# Fitting a minibinder to an arsenical resistance repressor

How does a small protein grip a surface crowded with charged and polar side chains? Such groups are comfortable in water, so a binder that covers them must repay the lost hydration with hydrogen bonds, charge pairing and close packing. That is the problem posed by a largely helical, arginine-rich site on the arsenical resistance operon repressor of Euzebya pacifica.

Target sequence: MNAAVDVDLTVEQLRVFTDPLRLRIIQLLAGEELCTCHLVEETGAKQPTVSHHLRILREAGMVEAEREGAYTWYRLVAGPISRTGQALETIGQQATEAARLRRPCG

Starting minibinder, 90 residues: GPEETAERKKRLDAAKKALEEGKSPDEAMEPLLKDQQAFARKNKADIEELSDEELQEMYDTAKKPGFEIDDNDVALEFAFGAELARRRNA

Here is the predicted structure of the unmutated complex.
Amino acid sequence: MNAAVDVDLTVEQLRVFTDPLRLRIIQLLAGEELCTCHLVEETGAKQPTVSHHLRILREAGMVEAEREGAYTWYRLVAGPISRTGQALETIGQQATEAARLRRPCG
Amino acid sequence: GPEETAERKKRLDAAKKALEEGKSPDEAMEPLLKDQQAFARKNKADIEELSDEELQEMYDTAKKPGFEIDDNDVALEFAFGAELARRRNA
């Protein structure tokens, strides 16, 4: 049985990473927990746009929000990111193992 | 800012309490409607700069049901929807 058929990776999982601003937010949150205002300042994007991308990340389970006093803090959740990375790594390893594997044409 | 976030949280908490006390949904939600309008006014210029495609995507995301409320969720659907309606009527 070819394990490549069983790799759990979807286009929707990958699309979370493809927006340049959303990728930048992910990178910023990988280094520290931040509020919306920090993200607006660091990215130069407008607040409604930052809030939109944070909603997408929260919906994907990649970001969590925590209220502390007057501020909402956002943090990156490692699990979904690590799982996507492992799925991509598995595909690469399978390609190496499949070198010169060919079935007959025709 | 911090002061606006604290005010929205107070109004959300008050709306939840009012529903628990048996008040009508309209009575519970009235303060939050003011927050939605204030958010839309504050961000109007920035929202107007979005392309039709960006705005539609952001609206579709904001209207999804069953998601946890944070500082901006109450107002996002309203603000994006209002601008979409303005563009359709232009």

All structures and binding effects here are computed estimates, untested by experiment. Each mutant is compared with the reference, the best design so far, and its swaps are kept only where stated. Residues belong to the binder unless marked as the target's.

## The loop and the start of helix 5

Loop residue Glu68 makes a backbone hydrogen bond with target Arg58. Following p.Glu68Asp, how does the binder compare with the reference?

Prediction: It binds comparably. Asp68 only grazes target Arg58, while Asp46 gains a salt bridge to target Lys46, possibly in compensation.

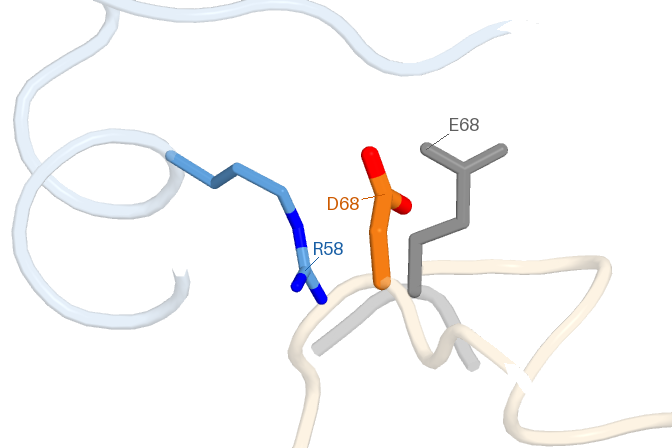
The p.Glu68Asp swap beside target Arg58, with the old side chain gray, the new one orange and the target's residue blue. Here and below, any dashes link polar atoms that lie close in one sampled model; the text follows the consensus of the predictions, so the two can differ.

Neighboring Phe67 rests against target Arg55, Arg58 and Glu59. Does combining p.Phe67Lys and p.Glu68Ile gain or lose affinity?

Prediction: Neither; affinity is conserved. Both new residues lack lasting contacts, and Thr61 loses its backbone hydrogen bond with target Arg55 but reaches target Ile56. The original pair seems dispensable.

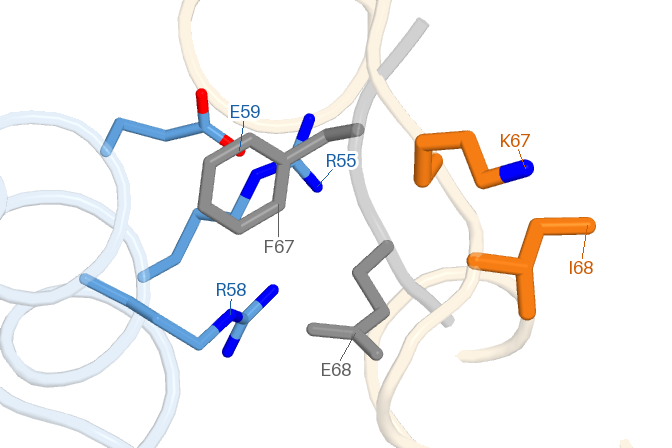
The p.Phe67Lys and p.Glu68Ile swaps with target Arg55, Arg58 and Glu59.

Asn72, in helix 5, brushes target Gln47 and Ser51. Weaker or stronger: the binder with p.Asn72Leu?

Prediction: Neither. Leucine meets the same residues just as lightly, probably burying too little surface to matter.

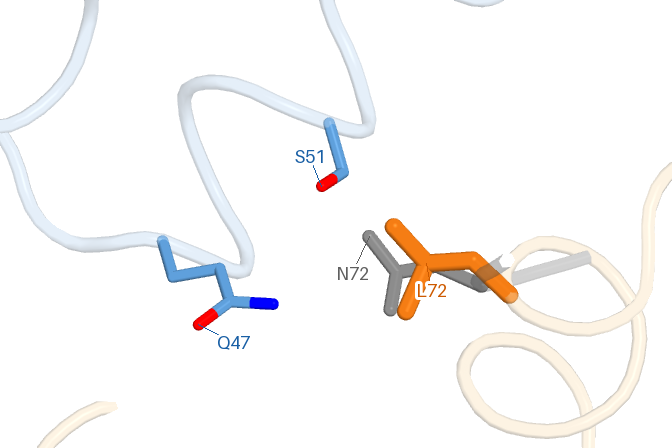
The p.Asn72Leu swap with target Gln47 and Ser51.

Next door, Asp71 lightly touches target Arg67 and Thr72. Would you estimate that p.Asp71Gln strengthens, weakens or preserves binding?

Prediction: Preserves it. Glutamine finds no steady partner, suggesting that the acid contributes little in this pose.

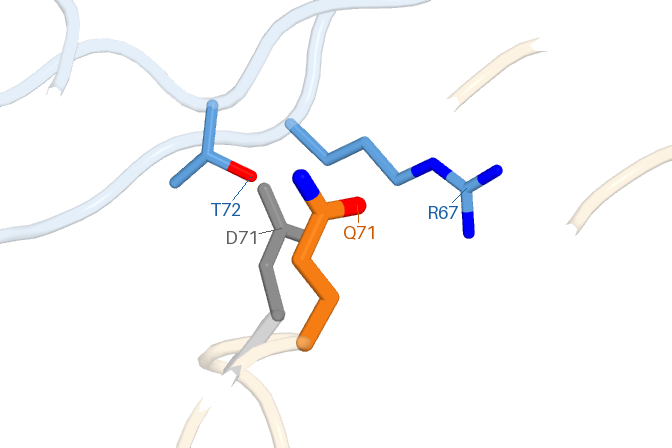
The p.Asp71Gln swap with target Arg67 and Thr72.

## The loop and the surrounding helices

Loop residue Lys64 has a backbone hydrogen bond with target Arg55 and lies against target Glu59, forming a salt bridge. Leu76, in helix 5, touches target Ser51. Following p.Lys64Trp and p.Leu76Val, how does binding compare?

Prediction: It is far worse than the reference. No reliable bound arrangement emerges, so new contacts cannot be read. A bulky ring replacing a flexible charge could be responsible, as could valine's shorter reach and poorer fit to helices.

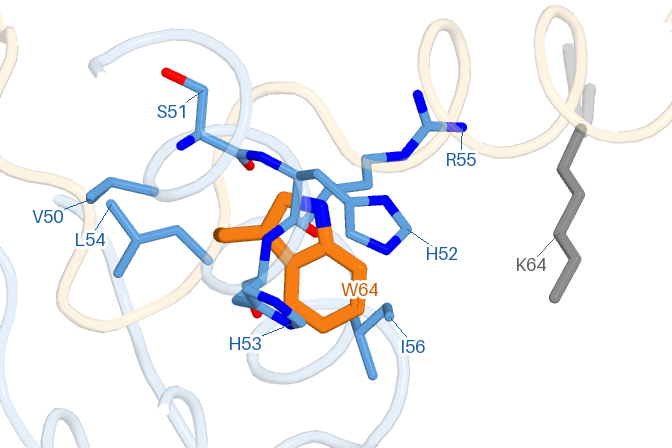
The p.Lys64Trp swap, with the mutant overlaid on the earlier pose and target Val50 through Ile56 drawn.

Asp70, in the loop, hydrogen-bonds to target Tyr74, while Phe67 covers target Arg55, Arg58 and Glu59. Does the mutant with p.Phe67Glu and p.Asp70Tyr gain or lose affinity?

Prediction: Affinity is conserved. Glu67 touches target Arg55 and pairs with target Arg58, but sits near the like charge of target Glu59. Tyr70 lies against target Arg58, Ala65 and Thr72, and Asp71 takes over bonding to target Tyr74. Gains and costs may cancel.

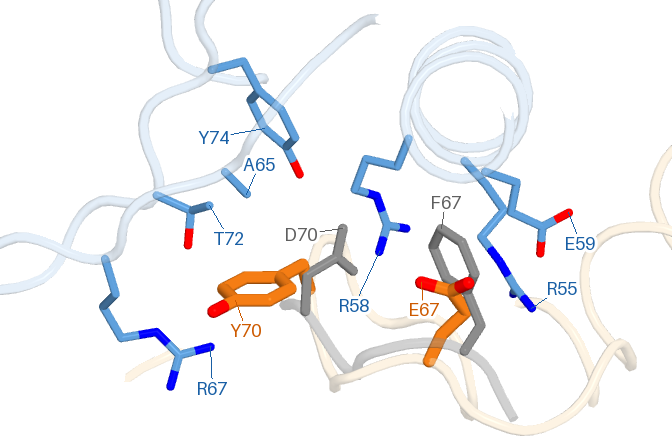
The p.Phe67Glu and p.Asp70Tyr swaps among target residues including Arg55, Arg58, Glu59 and Tyr74.

Leu50, in an earlier loop, has no regular partner, unlike Phe67 on its charged patch. Weaker or stronger: the binder with p.Leu50Phe and p.Phe67Glu?

Prediction: Neither. Phe50 skims target Pro48 and Thr49, and some contacts elsewhere lapse, including Met58 with target Thr49. This time Glu67 holds on to nothing, so its salt bridge appears to depend on context.

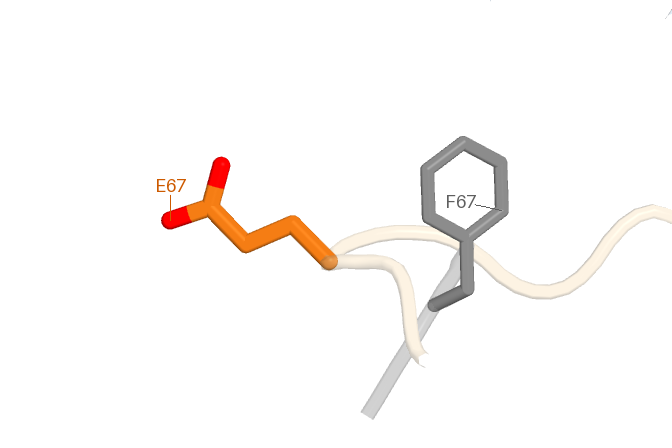
The p.Phe67Glu swap, with the old binder overlaid on the new pose.

Lys9, in helix 1, leans on target Arg67, placing positive charges together. What is your estimate for p.Lys9Gln: binding strengthened, weakened or preserved?

Prediction: Preserved. Gln9 disengages, and Asp46 gains a salt bridge to target Lys46. Relief from repulsion may be offset by lost packing.

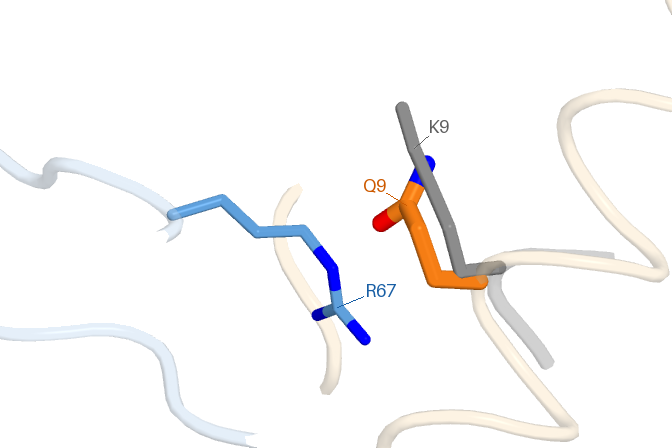
The p.Lys9Gln swap with target Arg67.

Return to Phe67, whose ring spans target Arg55, Arg58 and Glu59. Following p.Phe67His alone, how does the binder compare?

Prediction: It binds comparably. The smaller, more polar ring makes no persistent contact. Thr61 loses its backbone bond with target Arg55, and Lys64 its salt bridge to target Glu59, so these links seem expendable too.

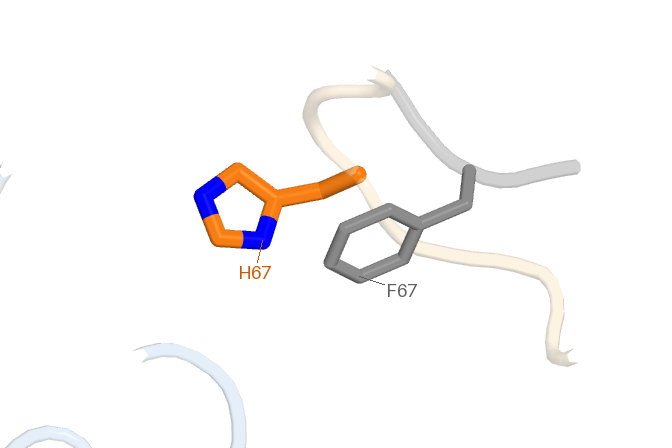
The p.Phe67His swap, with the old binder overlaid on the new pose.

## Helix 4

Met58 nestles against target Thr49 and His52, further along the target helix that Phe67 touches. Does combining p.Met58Ala and p.Phe67Met gain or lose affinity?

Prediction: It loses affinity. The mutant cannot be placed on the target with confidence. Because other replacements of Phe67 are tolerated, suspicion falls on shortening Met58, although this pair cannot establish that.

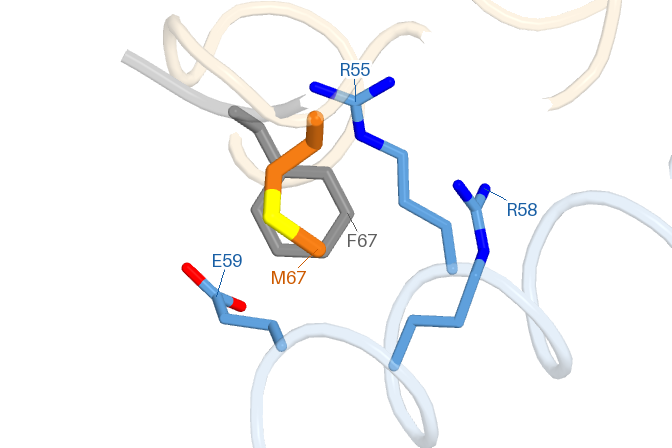
The p.Phe67Met swap with target Arg55, Arg58 and Glu59.

Lys63, also in helix 4, makes no sustained contact with the target. Weaker or stronger: the binder with p.Lys63Ser?

Prediction: Stronger, and this mutant becomes the reference. Ser63 is equally unengaged, and Asp70 loses its hydrogen bond to target Tyr74, so the contacts do not explain the gain. Less positive charge near an arginine-rich surface is one possibility.

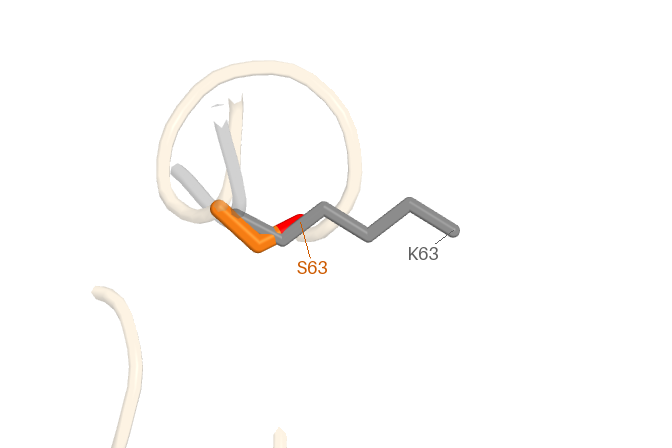
A close-up of the p.Lys63Ser swap.

In this reference, Met58 rests on target His52. Would you expect p.Met58Ala alone to strengthen, weaken or preserve binding?

Prediction: Weakens it greatly. No trustworthy pose remains. With the swap now isolated, the likely reason is that methionine's long, nonpolar side chain supplies packing that alanine's methyl group cannot.

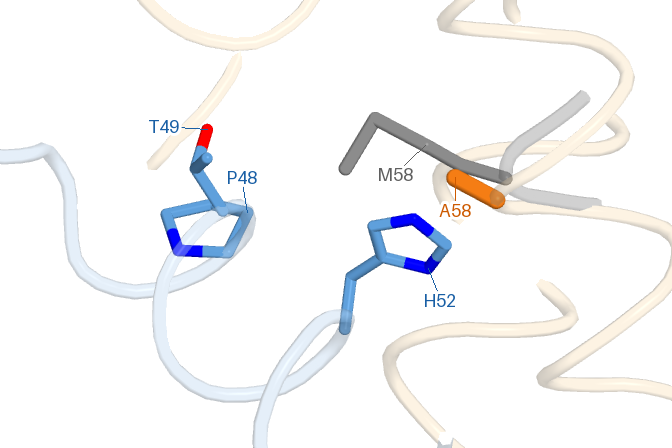
The p.Met58Ala swap with target Pro48, Thr49 and His52.

## The edges of the interface

Glu68 now only grazes target Arg58. Following p.Glu68Asp on the Ser63 background, how does binding compare with the reference?

Prediction: It is comparable. Asp68 gains a backbone hydrogen bond with target Arg58, the very bond this swap removes in the starting design. That bond apparently counts for little either way.

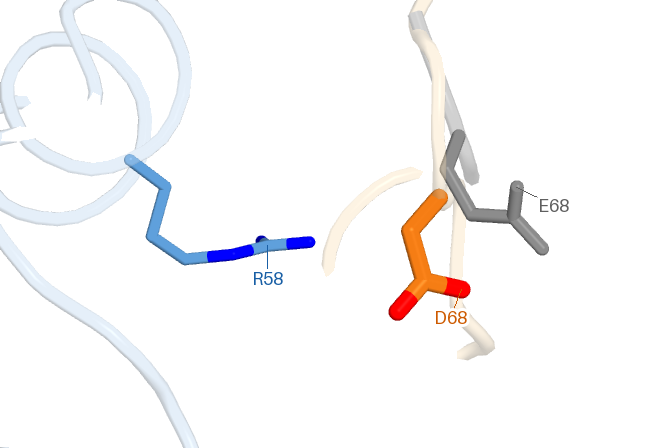
The p.Glu68Asp swap with target Arg58.

Lys42, in helix 3, brushes target Gln47, and in this reference Asp71 forms a salt bridge to target Arg67. Does the mutant with p.Lys42Met and p.Asp71Asn gain or lose affinity?

Prediction: It gains a great deal, and both swaps join Ser63 in the reference. Met42 still only brushes target Gln47, and Asn71 scarcely meets target Arg67. Asn43 gains a hydrogen bond to target Gln47, while Leu76 leaves target Ser51. Helix 3 may be seating better, but neither swap can be credited alone.

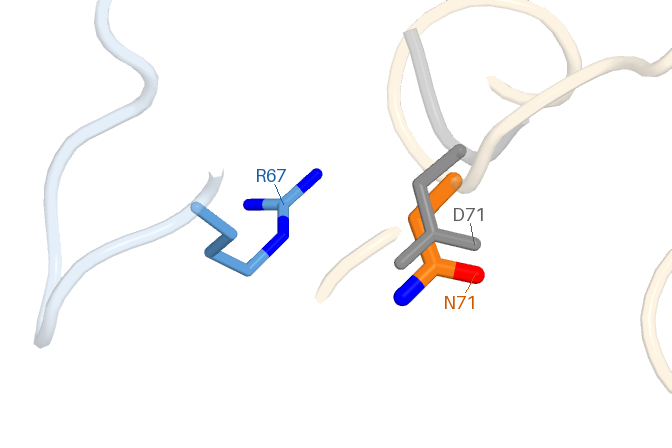
The p.Asp71Asn swap with target Arg67.

## Around target Arg55

Ala62, in helix 4, makes a backbone hydrogen bond with target Arg55. Weaker or stronger: the binder with p.Ala62Glu?

Prediction: Much weaker. Yet Glu62 lies against target Arg55 and forms a salt bridge in place of the backbone bond, and Asp46 pairs with target Lys46. Perhaps a small side chain lets the arginine approach the backbone, whereas glutamate crowds it and is costly to strip of water.

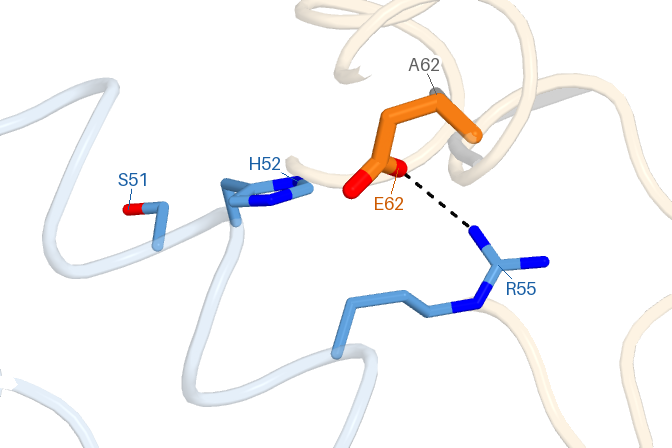
The p.Ala62Glu swap with target Ser51, His52 and Arg55.

Lys64 forms a salt bridge to target Glu59. By your estimate, does p.Lys64Pro strengthen, weaken or preserve binding?

Prediction: Weakens it sharply. Pro64 presses on target Arg55 and Glu59, and new polar links appear elsewhere. However, Asp73 loses its salt bridge to target Arg55, Thr61 leaves target His52, and Phe80 leaves target Pro48. Since the His67 mutant sheds the Lys64 salt bridge without predicted cost, the likelier cause is proline's constrained backbone shifting the wider interface.

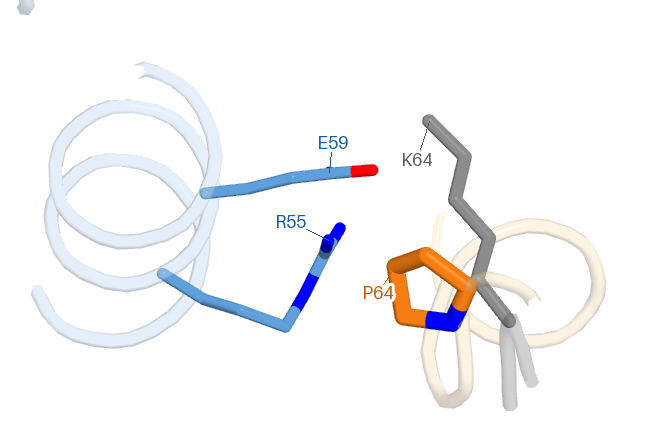
The p.Lys64Pro swap with target Arg55 and Glu59.

Loop residue Ile69 makes glancing contact with target Arg55. Following p.Ile69Ala, how does the binder compare with the reference?

Prediction: It binds comparably. Alanine keeps no steady contact, suggesting that the larger side chain adds little at the interface.

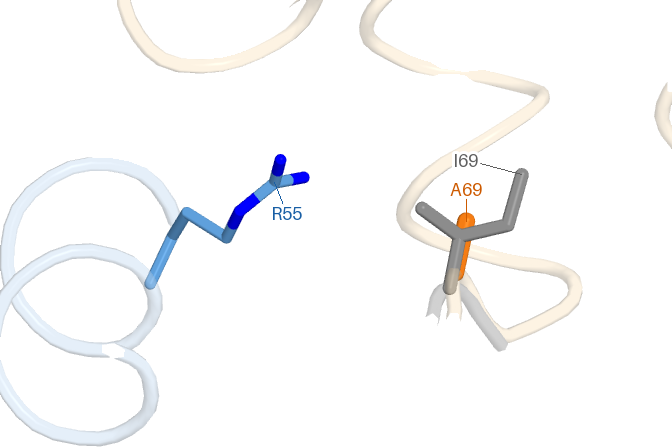
The p.Ile69Ala swap with target Arg55.

## The whole interface

The best design carries p.Lys42Met, p.Lys63Ser and p.Asp71Asn. It is predicted to bind far better than the start, with a confidently modeled interface.

Final sequence: GPEETAERKKRLDAAKKALEEGKSPDEAMEPLLKDQQAFARMNKADIEELSDEELQEMYDTASKPGFEIDNNDVALEFAFGAELARRRNA

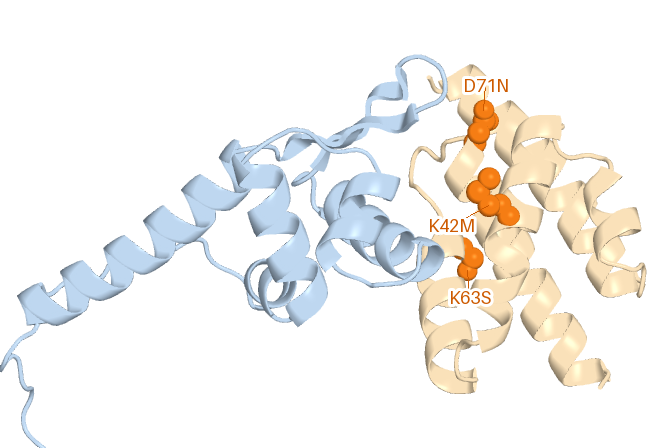
The final complex, with the target pale blue, the binder pale orange and the side chains changed from the start as orange spheres.

In this model, Phe39, Asn43, Asp46, Ile47 and Phe80 gather around target Lys46, Gln47 and Pro48. Met58 and Thr61 cover target His52, and Thr61 and Ala62 make backbone bonds with target Arg55. Asp73 pairs with target Arg55 and Arg58, Asp70 with target Arg58, and Lys64 with target Glu59. Several of these positions are never swapped, so their importance is inferred from structure alone.

The predictions favor packing around target Pro48, acids facing target Arg55 and Arg58, a long nonpolar side chain at binder position 58, a small one at 62, and lysine retained at 64. They prefer serine to lysine at 63, and favor Met42 together with Asn71. Binder positions 9, 67, 68, 69 and 72 tolerate the replacements tried. The predictions argue against trimming Met58, putting proline at 64, combining Trp64 with Val76, or placing glutamate at 62, however attractive its salt bridge looks.